User: The target is a type II toxin-antitoxin system VapC family toxin from Sphingomonas sp.

Target sequence: MSLLVVDASVVGPLVFEDERSTLTPAIEALIASQDCSTAAHWPLEVANLILMGVRRGRALVADAQQAFELLDGLGLALDTETGTRAWSASYQLASKHRLTLYDAAYLELAKRSSAGLLSLDKRLVEAALSEGVAVPVLP

Starting nanobody, numbered sequentially: QVQLVESGGALVQPGGSLRLSCAASGFTISGYKLRWYRQAPGKEREWVAGMIVVLGTTSYEDSVKGRFTISRDDARNTVYLQMNSLKPEDTAVYYCNVGRSSQYWGQGTQVTVSS

A model of the two together, with the target as the first chain:
């Protein structure tokens, strides 16, 4: 079984009514089947995603408390080197691929860990493929 | 102290059935990702089945899909693996794994499928 890095974009289909789709069960199955990790800023990014979505009137599948319990239960291991890499490898990847630093940190982790990357962000996926990082096929 | 103890491993004939148990203590399994792995002699440990409890999502390795079922009993704080239509290639030590940010492993239980 390979290691899989999970970014913040994956959270939308799990927690917002308007993002639920045929992709949702595929995402859940991948996370259930593999060792998963994420960058240290992931909790802040997903909390902000939920906060801003609710402020804009988007309906959660449940409520914010239940969303956080769900996200905690996914069993993602937090990277301990995200900050250490921010001004070096992550910055270089962000510059090269015109990514935000936050997105580049997921790519940097995937490269450093020899892991695949699970993301719904097309720009991040494109950058991952160009760096030789495996990206799971979703329906 | 956190502990996982597997049991139920046995010698069984091809086509037979077996149910493995993994009793957890020191924490409640309901908030965790639950998994079964197996390791055949001379091979690397491989993932067999998994469950994300909060989602009710289960997933299986292709070679066991339709034959194995992961389940849990929250009252007994126990994870199960029901194994049906067993084949000789299912012979392995089976390990329970429970995780969030930290991972916990059991000691393993031997399953042997042989005529």
């Amino acid at each position: 079984m390979s290691l899989l890095v999970v970014d913040a974009s994956v959270v939308g289909p799990l927690v917002f009514e308007d993002e639920r789709s045929t992709l949702t069960p595929a995402i859940e199955a991948l996370i259930a089947s593999q060792d998963c990790s994420t960058a240290a800023h992931w909790p802040l990014e997903v909390a902000n995603l939920i906060l801003m979505g609710v402020r804009r009137g988007r309906a959660l599948v449940a409520d914010a408390q239940q969303a956080f319990e769900l996200l905690d239960g996914l069993g993602l291991a937090l990277d301990t080197e995200t900050g250490t890499r921010a001004w070096s490898a992550s910055y270089q990847l962000a510059s090269k691929h015109r990514l935000t630093l936050y997105d580049a940190a997921y790519l940097e982790l995937a490269k450093r860990s020899s892991a695949g990357l699970l993301s719904l962000d097309k720009r991040l996926v494109e950058a991952a493929l160009s760096e030789g990082v495996a990206v799971p096929v979703l329906p | 102290q956190v502990q996982l103890v597997e049991s139920g491993g046995a010698l069984v004939q091809p086509g037979g059935s077996l149910r493995l148990s993994c009793a957890a203590s020191g924490f409640t399994i309901s908030g965790y990702k639950l998994r079964w792995y197996r390791q055949a002699p001379g091979k690397e440990r491989e993932w067999v089945a998994g469950m994300i409890v909060v989602l009710g999502t289960t997933s299986y390795e292709d070679s066991v899909k339709g034959r194995f079922t992961i389940s849990r009993d929250d009252a007994r704080n126990t994870v199960y693996l029901q194994m049906n239509s067993l084949k000789p290639e299912d012979t392995a030590v089976y390990y329970c794994n429970v995780g969030r940010s930290s991972q916990y492993w059991g000691q393993g239980t031997q399953v042997t499928v042989s005529s």

Advisor: All structures and binding effects here are predicted, not measured.

User: Binder V54 rests against target L70 and G73, and binder T57 hydrogen-bonds to target E28. Are V54N and T57P a gain-of-affinity pair?

Advisor: No, they reduce predicted affinity, and no reliable pose emerges. Asparagine may suit the leucine contact poorly, and proline may distort CDR2. The starting nanobody remains the working design.

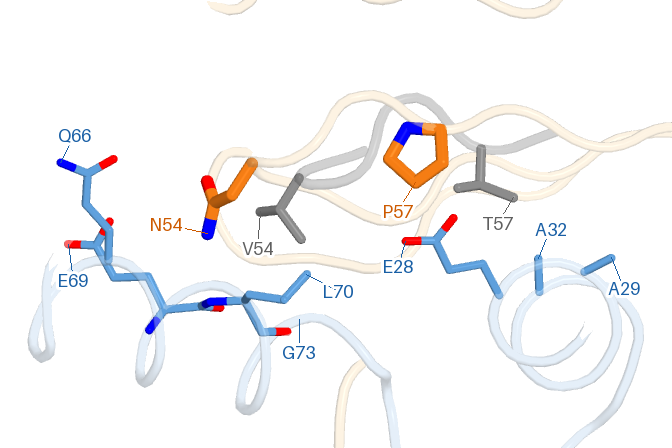
V54N and T57P near target E28 and L70, with old side chains gray, new ones orange and target residues blue. In every panel, a dashed line is a polar contact in that particular model; the text goes by what most predictions agree on, which may be fewer bonds.

User: Binder K33 hydrogen-bonds to the backbone of target I31 and Q34, T57 contacts target E28, and G99 grazes target G75. Sort K33F, T57Y and G99Y together: stronger binder, weaker binder, or no change.

Advisor: A much weaker binder is predicted, with uncertain placement. Phenylalanine cannot make lysine's hydrogen bonds, and the added rings may crowd the interface.

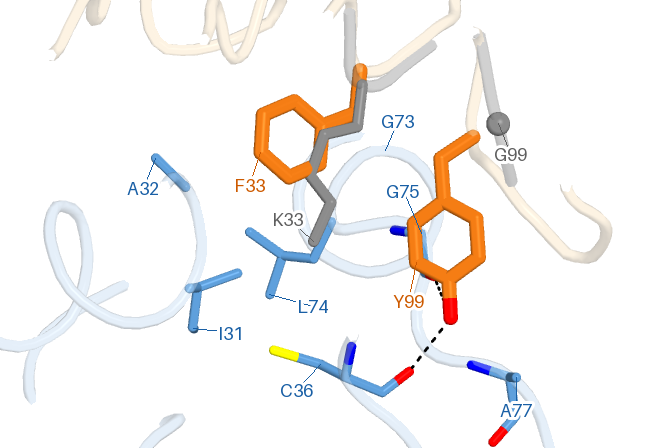
K33F and G99Y near target I31 and G75.

User: Would V54F and T57K, replacing the residues facing target L70 and E28, hurt binding?

Advisor: Yes, they're predicted to hurt badly. The pose is unresolved, but both side chains may be too large, even though lysine's charge complements glutamate.

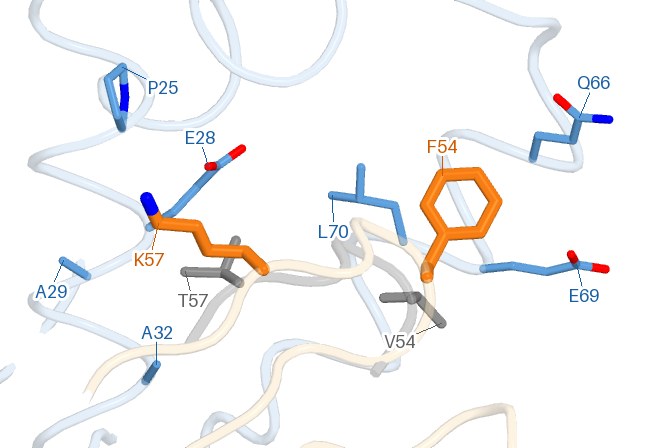
V54F and T57K near target E28 and L70.

User: Binder R35 forms a salt bridge with target D35. Does R35K gain affinity alongside T57S and G99D, beside target E28 and G75?

Advisor: No, predicted affinity is about unchanged, so the working design stays. Lysine keeps the salt bridge and serine the hydrogen bond to target E28. Binder D99 puts a like charge near target D35, perhaps offset by binder Q103's new hydrogen bond to that aspartate.

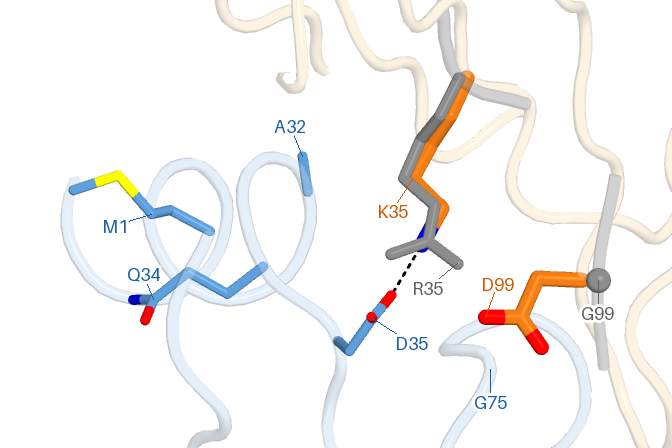
R35K and G99D near target D35 and G75.

User: Binder I52 nestles against target I31, A32 and L74, near binder K33's backbone partners. Is K33M with I52R stronger, weaker or unchanged?

Advisor: Much weaker in the prediction, with no dependable pose. Methionine lacks lysine's hydrogen-bonding amine, and arginine probably forces charge onto a hydrophobic patch.

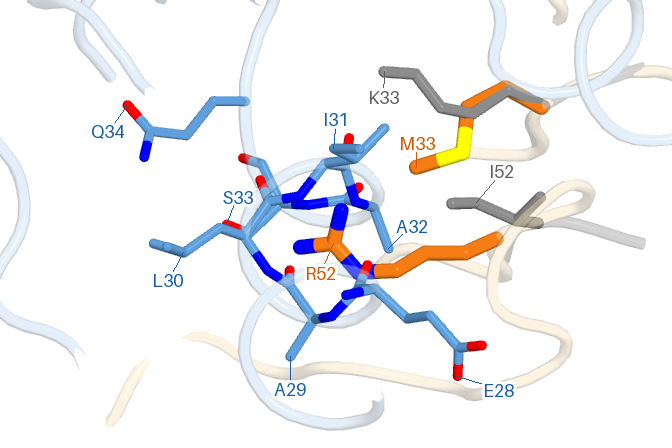
K33M and I52R laid onto the working design's pose, near target I31, A32 and Q34.

User: Binder S59 skims target A29, A32 and S33. Would S59T hurt, combined with I52A at that hydrophobic patch and G99L beside target G75?

Advisor: Yes, it's predicted to hurt. The new contacts are uncertain, but alanine may leave the patch underfilled.

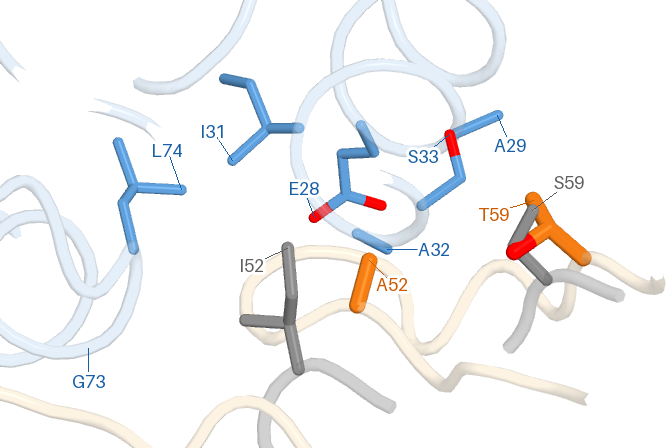
I52A and S59T near target I31, A32 and L74.

User: Binder Y32, S59 and S101 only brush target G73, A32 and L76, respectively. Are Y32S, S59G and S101G gain-of-affinity mutations?

Advisor: No, computed affinity stays about level, and none is kept. Binder S32 and G59 remain marginal and G101 makes no lasting contact, suggesting the original side chains contribute little here.

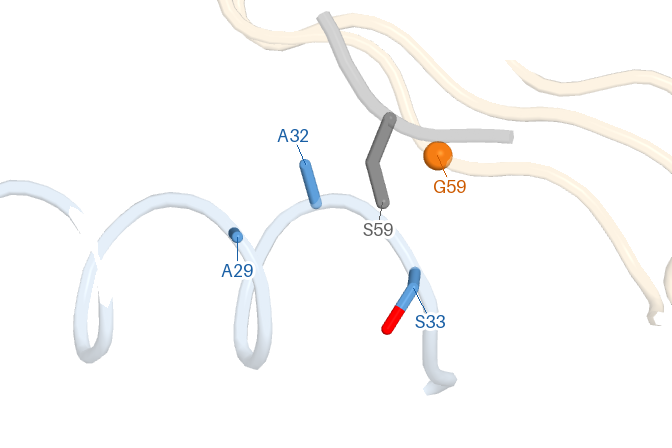
S59G near target A29, A32 and S33.

User: Binder K33 bonds to the target backbone, G50 grazes target A32, and L55 lies against target E28 and L70. Where do K33R, G50N and L55E fall: stronger, weaker or unchanged?

Advisor: Far weaker, by prediction, with no settled pose. Glutamate may repel target E28, and arginine may not fit where lysine does.

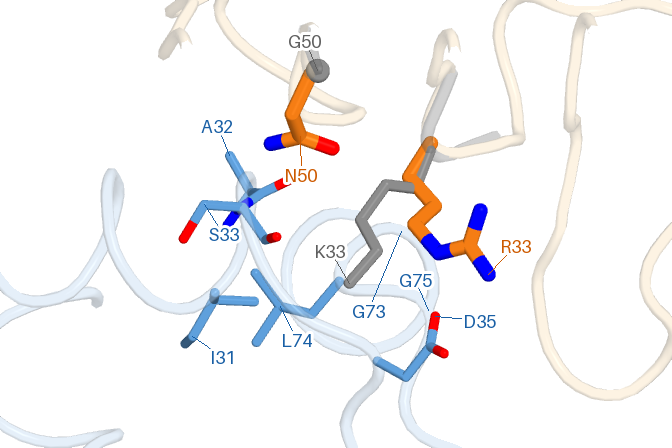
K33R and G50N laid onto the working design's pose, near target I31 and A32.

User: Would Y32A, R35A and T57V hurt? The old residues respectively graze target G73, pair with target D35 and hydrogen-bond to target E28.

Advisor: No, they're predicted to help greatly, and this becomes the working design. Binder A32 still grazes target G73, binder A35 has no stable contact, and V57 leans on target E28. Binder K33 gains packing against target A32, while S101 packs against target L78 and bonds to it backbone to backbone. Removing the long arginine may let the binder seat more closely, though this trial isolates no single mutation.

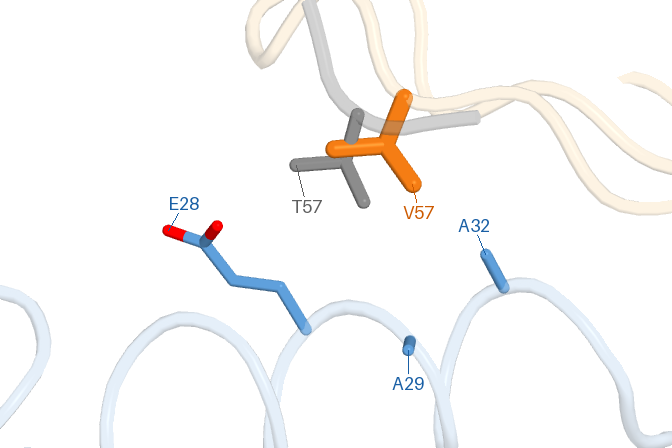
T57V near target E28, A29 and A32.

User: Binder G31 skims target G73, and L55 contacts target E28 and L70. Do G31L and L55S gain affinity?

Advisor: No, predicted affinity is essentially unchanged, and neither is kept. Binder L31 reaches target E69, S55 hydrogen-bonds to target E28, and W47 bonds to target A32's backbone. However, binder S101 loses its backbone bond and Q103 its packing against target A77, so gains and losses plausibly cancel.

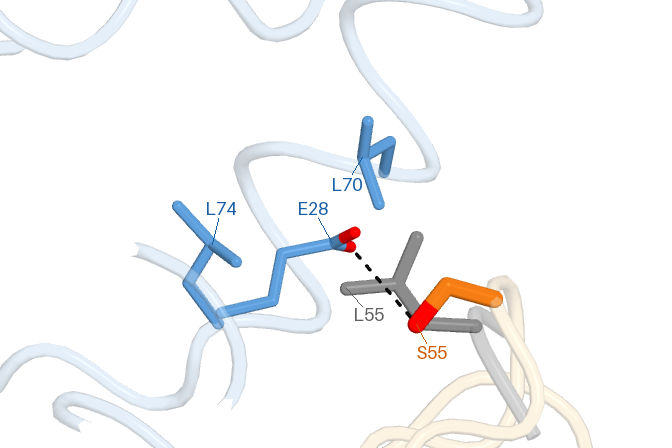
L55S near target E28, L70 and L74.

User: Sort G31E, I52F and L55F as stronger, weaker or unchanged. The old residues meet target G73, L74 and L70, respectively.

Advisor: Much weaker is the prediction. No trustworthy pose emerges, but rigid rings may overfill a surface that accommodates isoleucine and leucine.

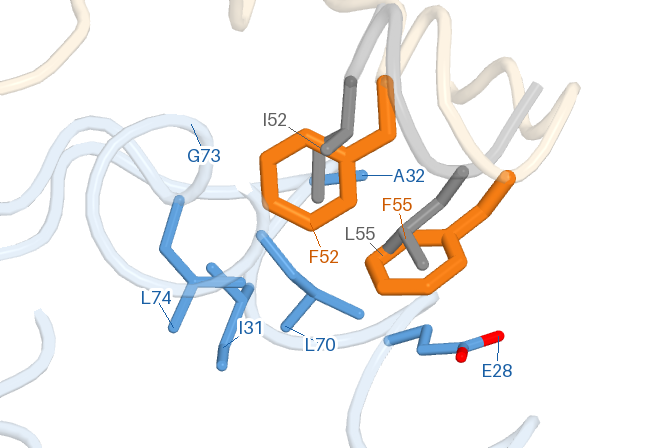
I52F and L55F near target I31, L70 and L74.

User: Would I52Y, V54L and L55Y hurt, where the current residues cover target I31, L70 and L74?

Advisor: Yes, they're predicted to hurt severely, leaving placement uncertain. Every replacement is larger, again suggesting limited room between CDR2 and the target's helices.

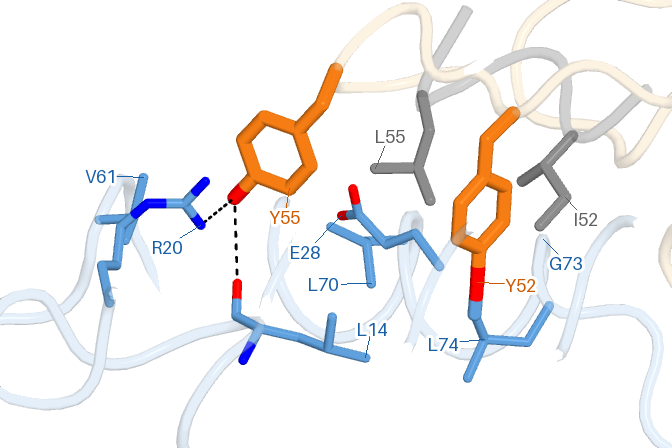
I52Y and L55Y near target E28, L70 and L74.

User: Binder V53 has no persistent target contact, while V54 touches target L70. Are V53P and V54T a gain-of-affinity pair?

Advisor: Yes, predicted affinity improves, and both join the working design. Threonine, similar in size to valine, keeps the packing and adds a hydrogen bond to target L70's backbone. Binder W47 bonds to target A32's backbone, and L55 reaches target L74. Proline makes no lasting contact but may stiffen the loop, so either mutation could contribute.

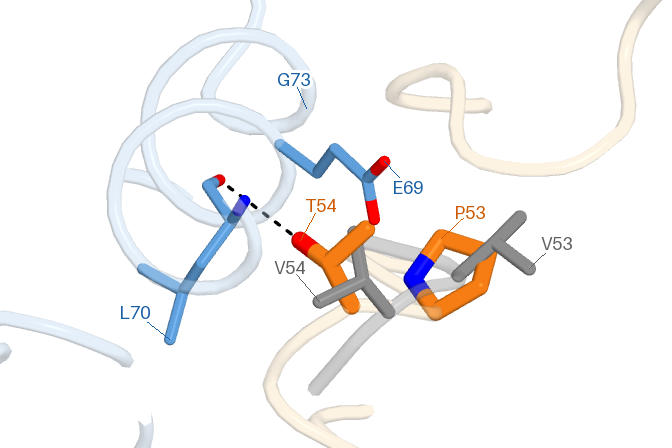
V53P and V54T near target E69, L70 and G73.

User: Binder A35 lacks a stable partner, S101 holds target L78, and Q103 bonds to target G75's backbone and touches target A77. Which bin fits A35R, S101G and Q103N: stronger, weaker or unchanged?

Advisor: A far weaker predicted binder. Arginine regains its salt bridge with target D35, but G101 and N103 largely disengage, and binder Y37 and W47 lose their bonds to the target backbone. The bridge apparently cannot repay those losses.

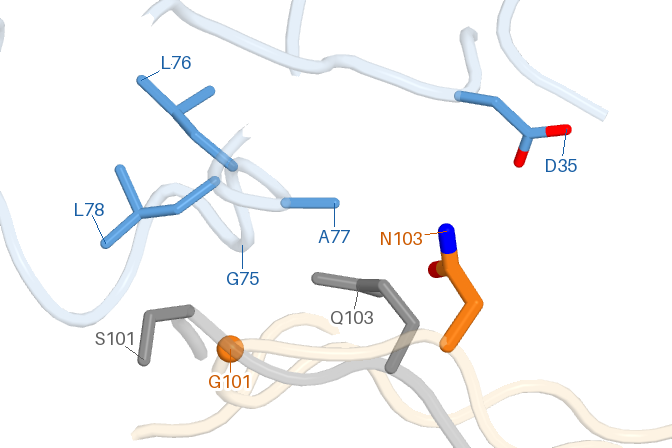
S101G and Q103N near target G75, A77 and L78.

User: Besides its hydrogen bonds, binder K33 now lies against target A32, L74 and G75, while S101 holds target L78. Would K33I and S101F hurt?

Advisor: Yes, a large loss is predicted, with no clear pose. Isoleucine probably cannot replace lysine's reach and amine, and phenylalanine may obstruct the backbone pairing.

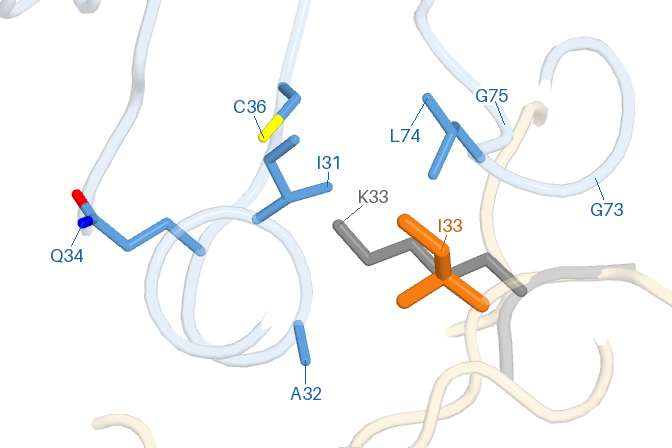
K33I near target I31, Q34 and L74.

User: Binder R100 forms a salt bridge with target D72 and a backbone bond with target L76. Does R100K gain affinity, with A35R replacing the unpartnered alanine?

Advisor: No, they reduce predicted affinity. Lysine retains only packing against target D72. Binder R35 pairs with target D35, but binder Y37 and W47 again lose their hydrogen bonds, suggesting this arginine disturbs how the framework sits.

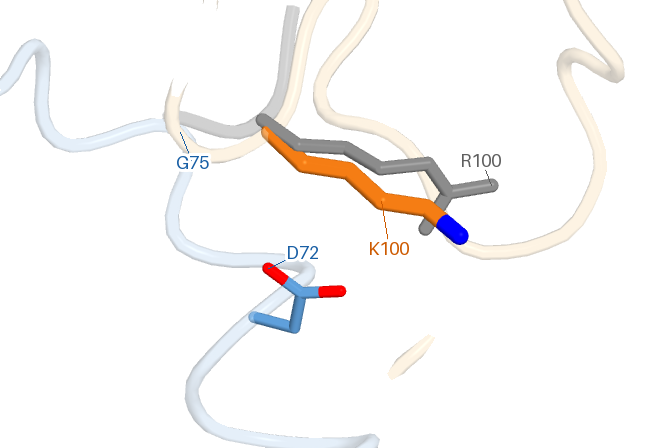
R100K near target D72 and G75.

User: Binder G50 skims target A32, I52 covers the hydrophobic patch, and R100 pairs with target D72. Sort G50I, I52V and R100Q: stronger, weaker or unchanged?

Advisor: Much weaker, as modelled. Binder I50 gains packing along target A32 to Q34, but V52 no longer reaches target I31, and Q100 loses both salt bridge and backbone bond. Binder K33 and Y37 also lose bonds to target I31 and D35, perhaps because the new isoleucine wedges the surfaces apart.

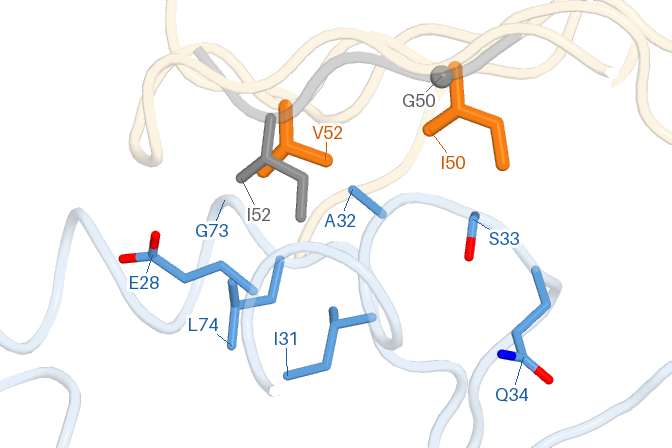
G50I and I52V near target I31, A32 and Q34.

User: Would K33G and R100V hurt, replacing the partners of target I31, Q34 and D72?

Advisor: Yes, they're predicted to hurt greatly. The pose is indeterminate, but losing both lysine's hydrogen bonds and arginine's salt bridge is a likely cause.

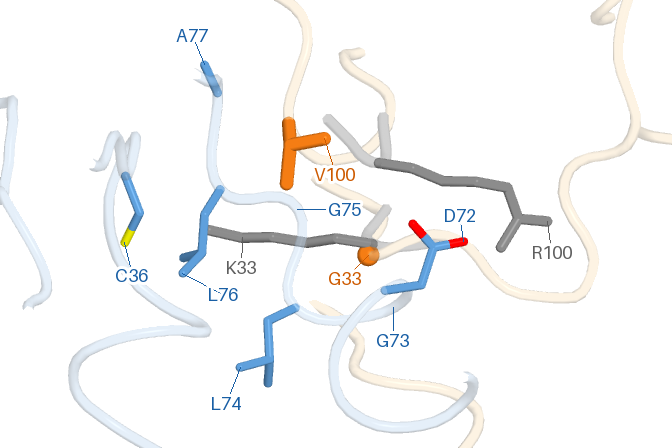
K33G and R100V laid onto the working design's pose, near target D72, L74 and L76.

User: Which design is best overall, and what does this target want?

Advisor: The best carries Y32A, R35A, V53P, V54T and T57V, and is predicted to bind far better than the start.

Final sequence: QVQLVESGGALVQPGGSLRLSCAASGFTISGAKLAWYRQAPGKEREWVAGMIPTLGVTSYEDSVKGRFTISRDDARNTVYLQMNSLKPEDTAVYYCNVGRSSQYWGQGTQVTVSS

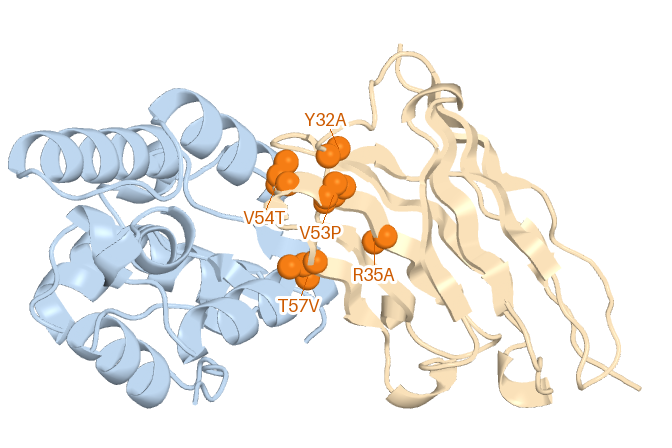
The final complex, with target pale blue, binder pale orange and mutated side chains as orange spheres.

The predictions favor hydrogen bonds to the target's backbone, supplied by binder K33, Y37, W47, T54, R100, S101 and Q103. They favor lysine at binder position 33, combining packing with a bonding tip, and arginine at 100, opposite target D72. Against the helices, they prefer modest CDR2 side chains: isoleucine at 52, threonine at 54 following proline, leucine at 55 and valine at 57.

They disfavor aromatic bulk in CDR2, replacing binder K33 or I52, enlarging G50, and restoring R35 despite its salt bridge. Because every trial combines mutations, these preferences for individual positions remain inferences.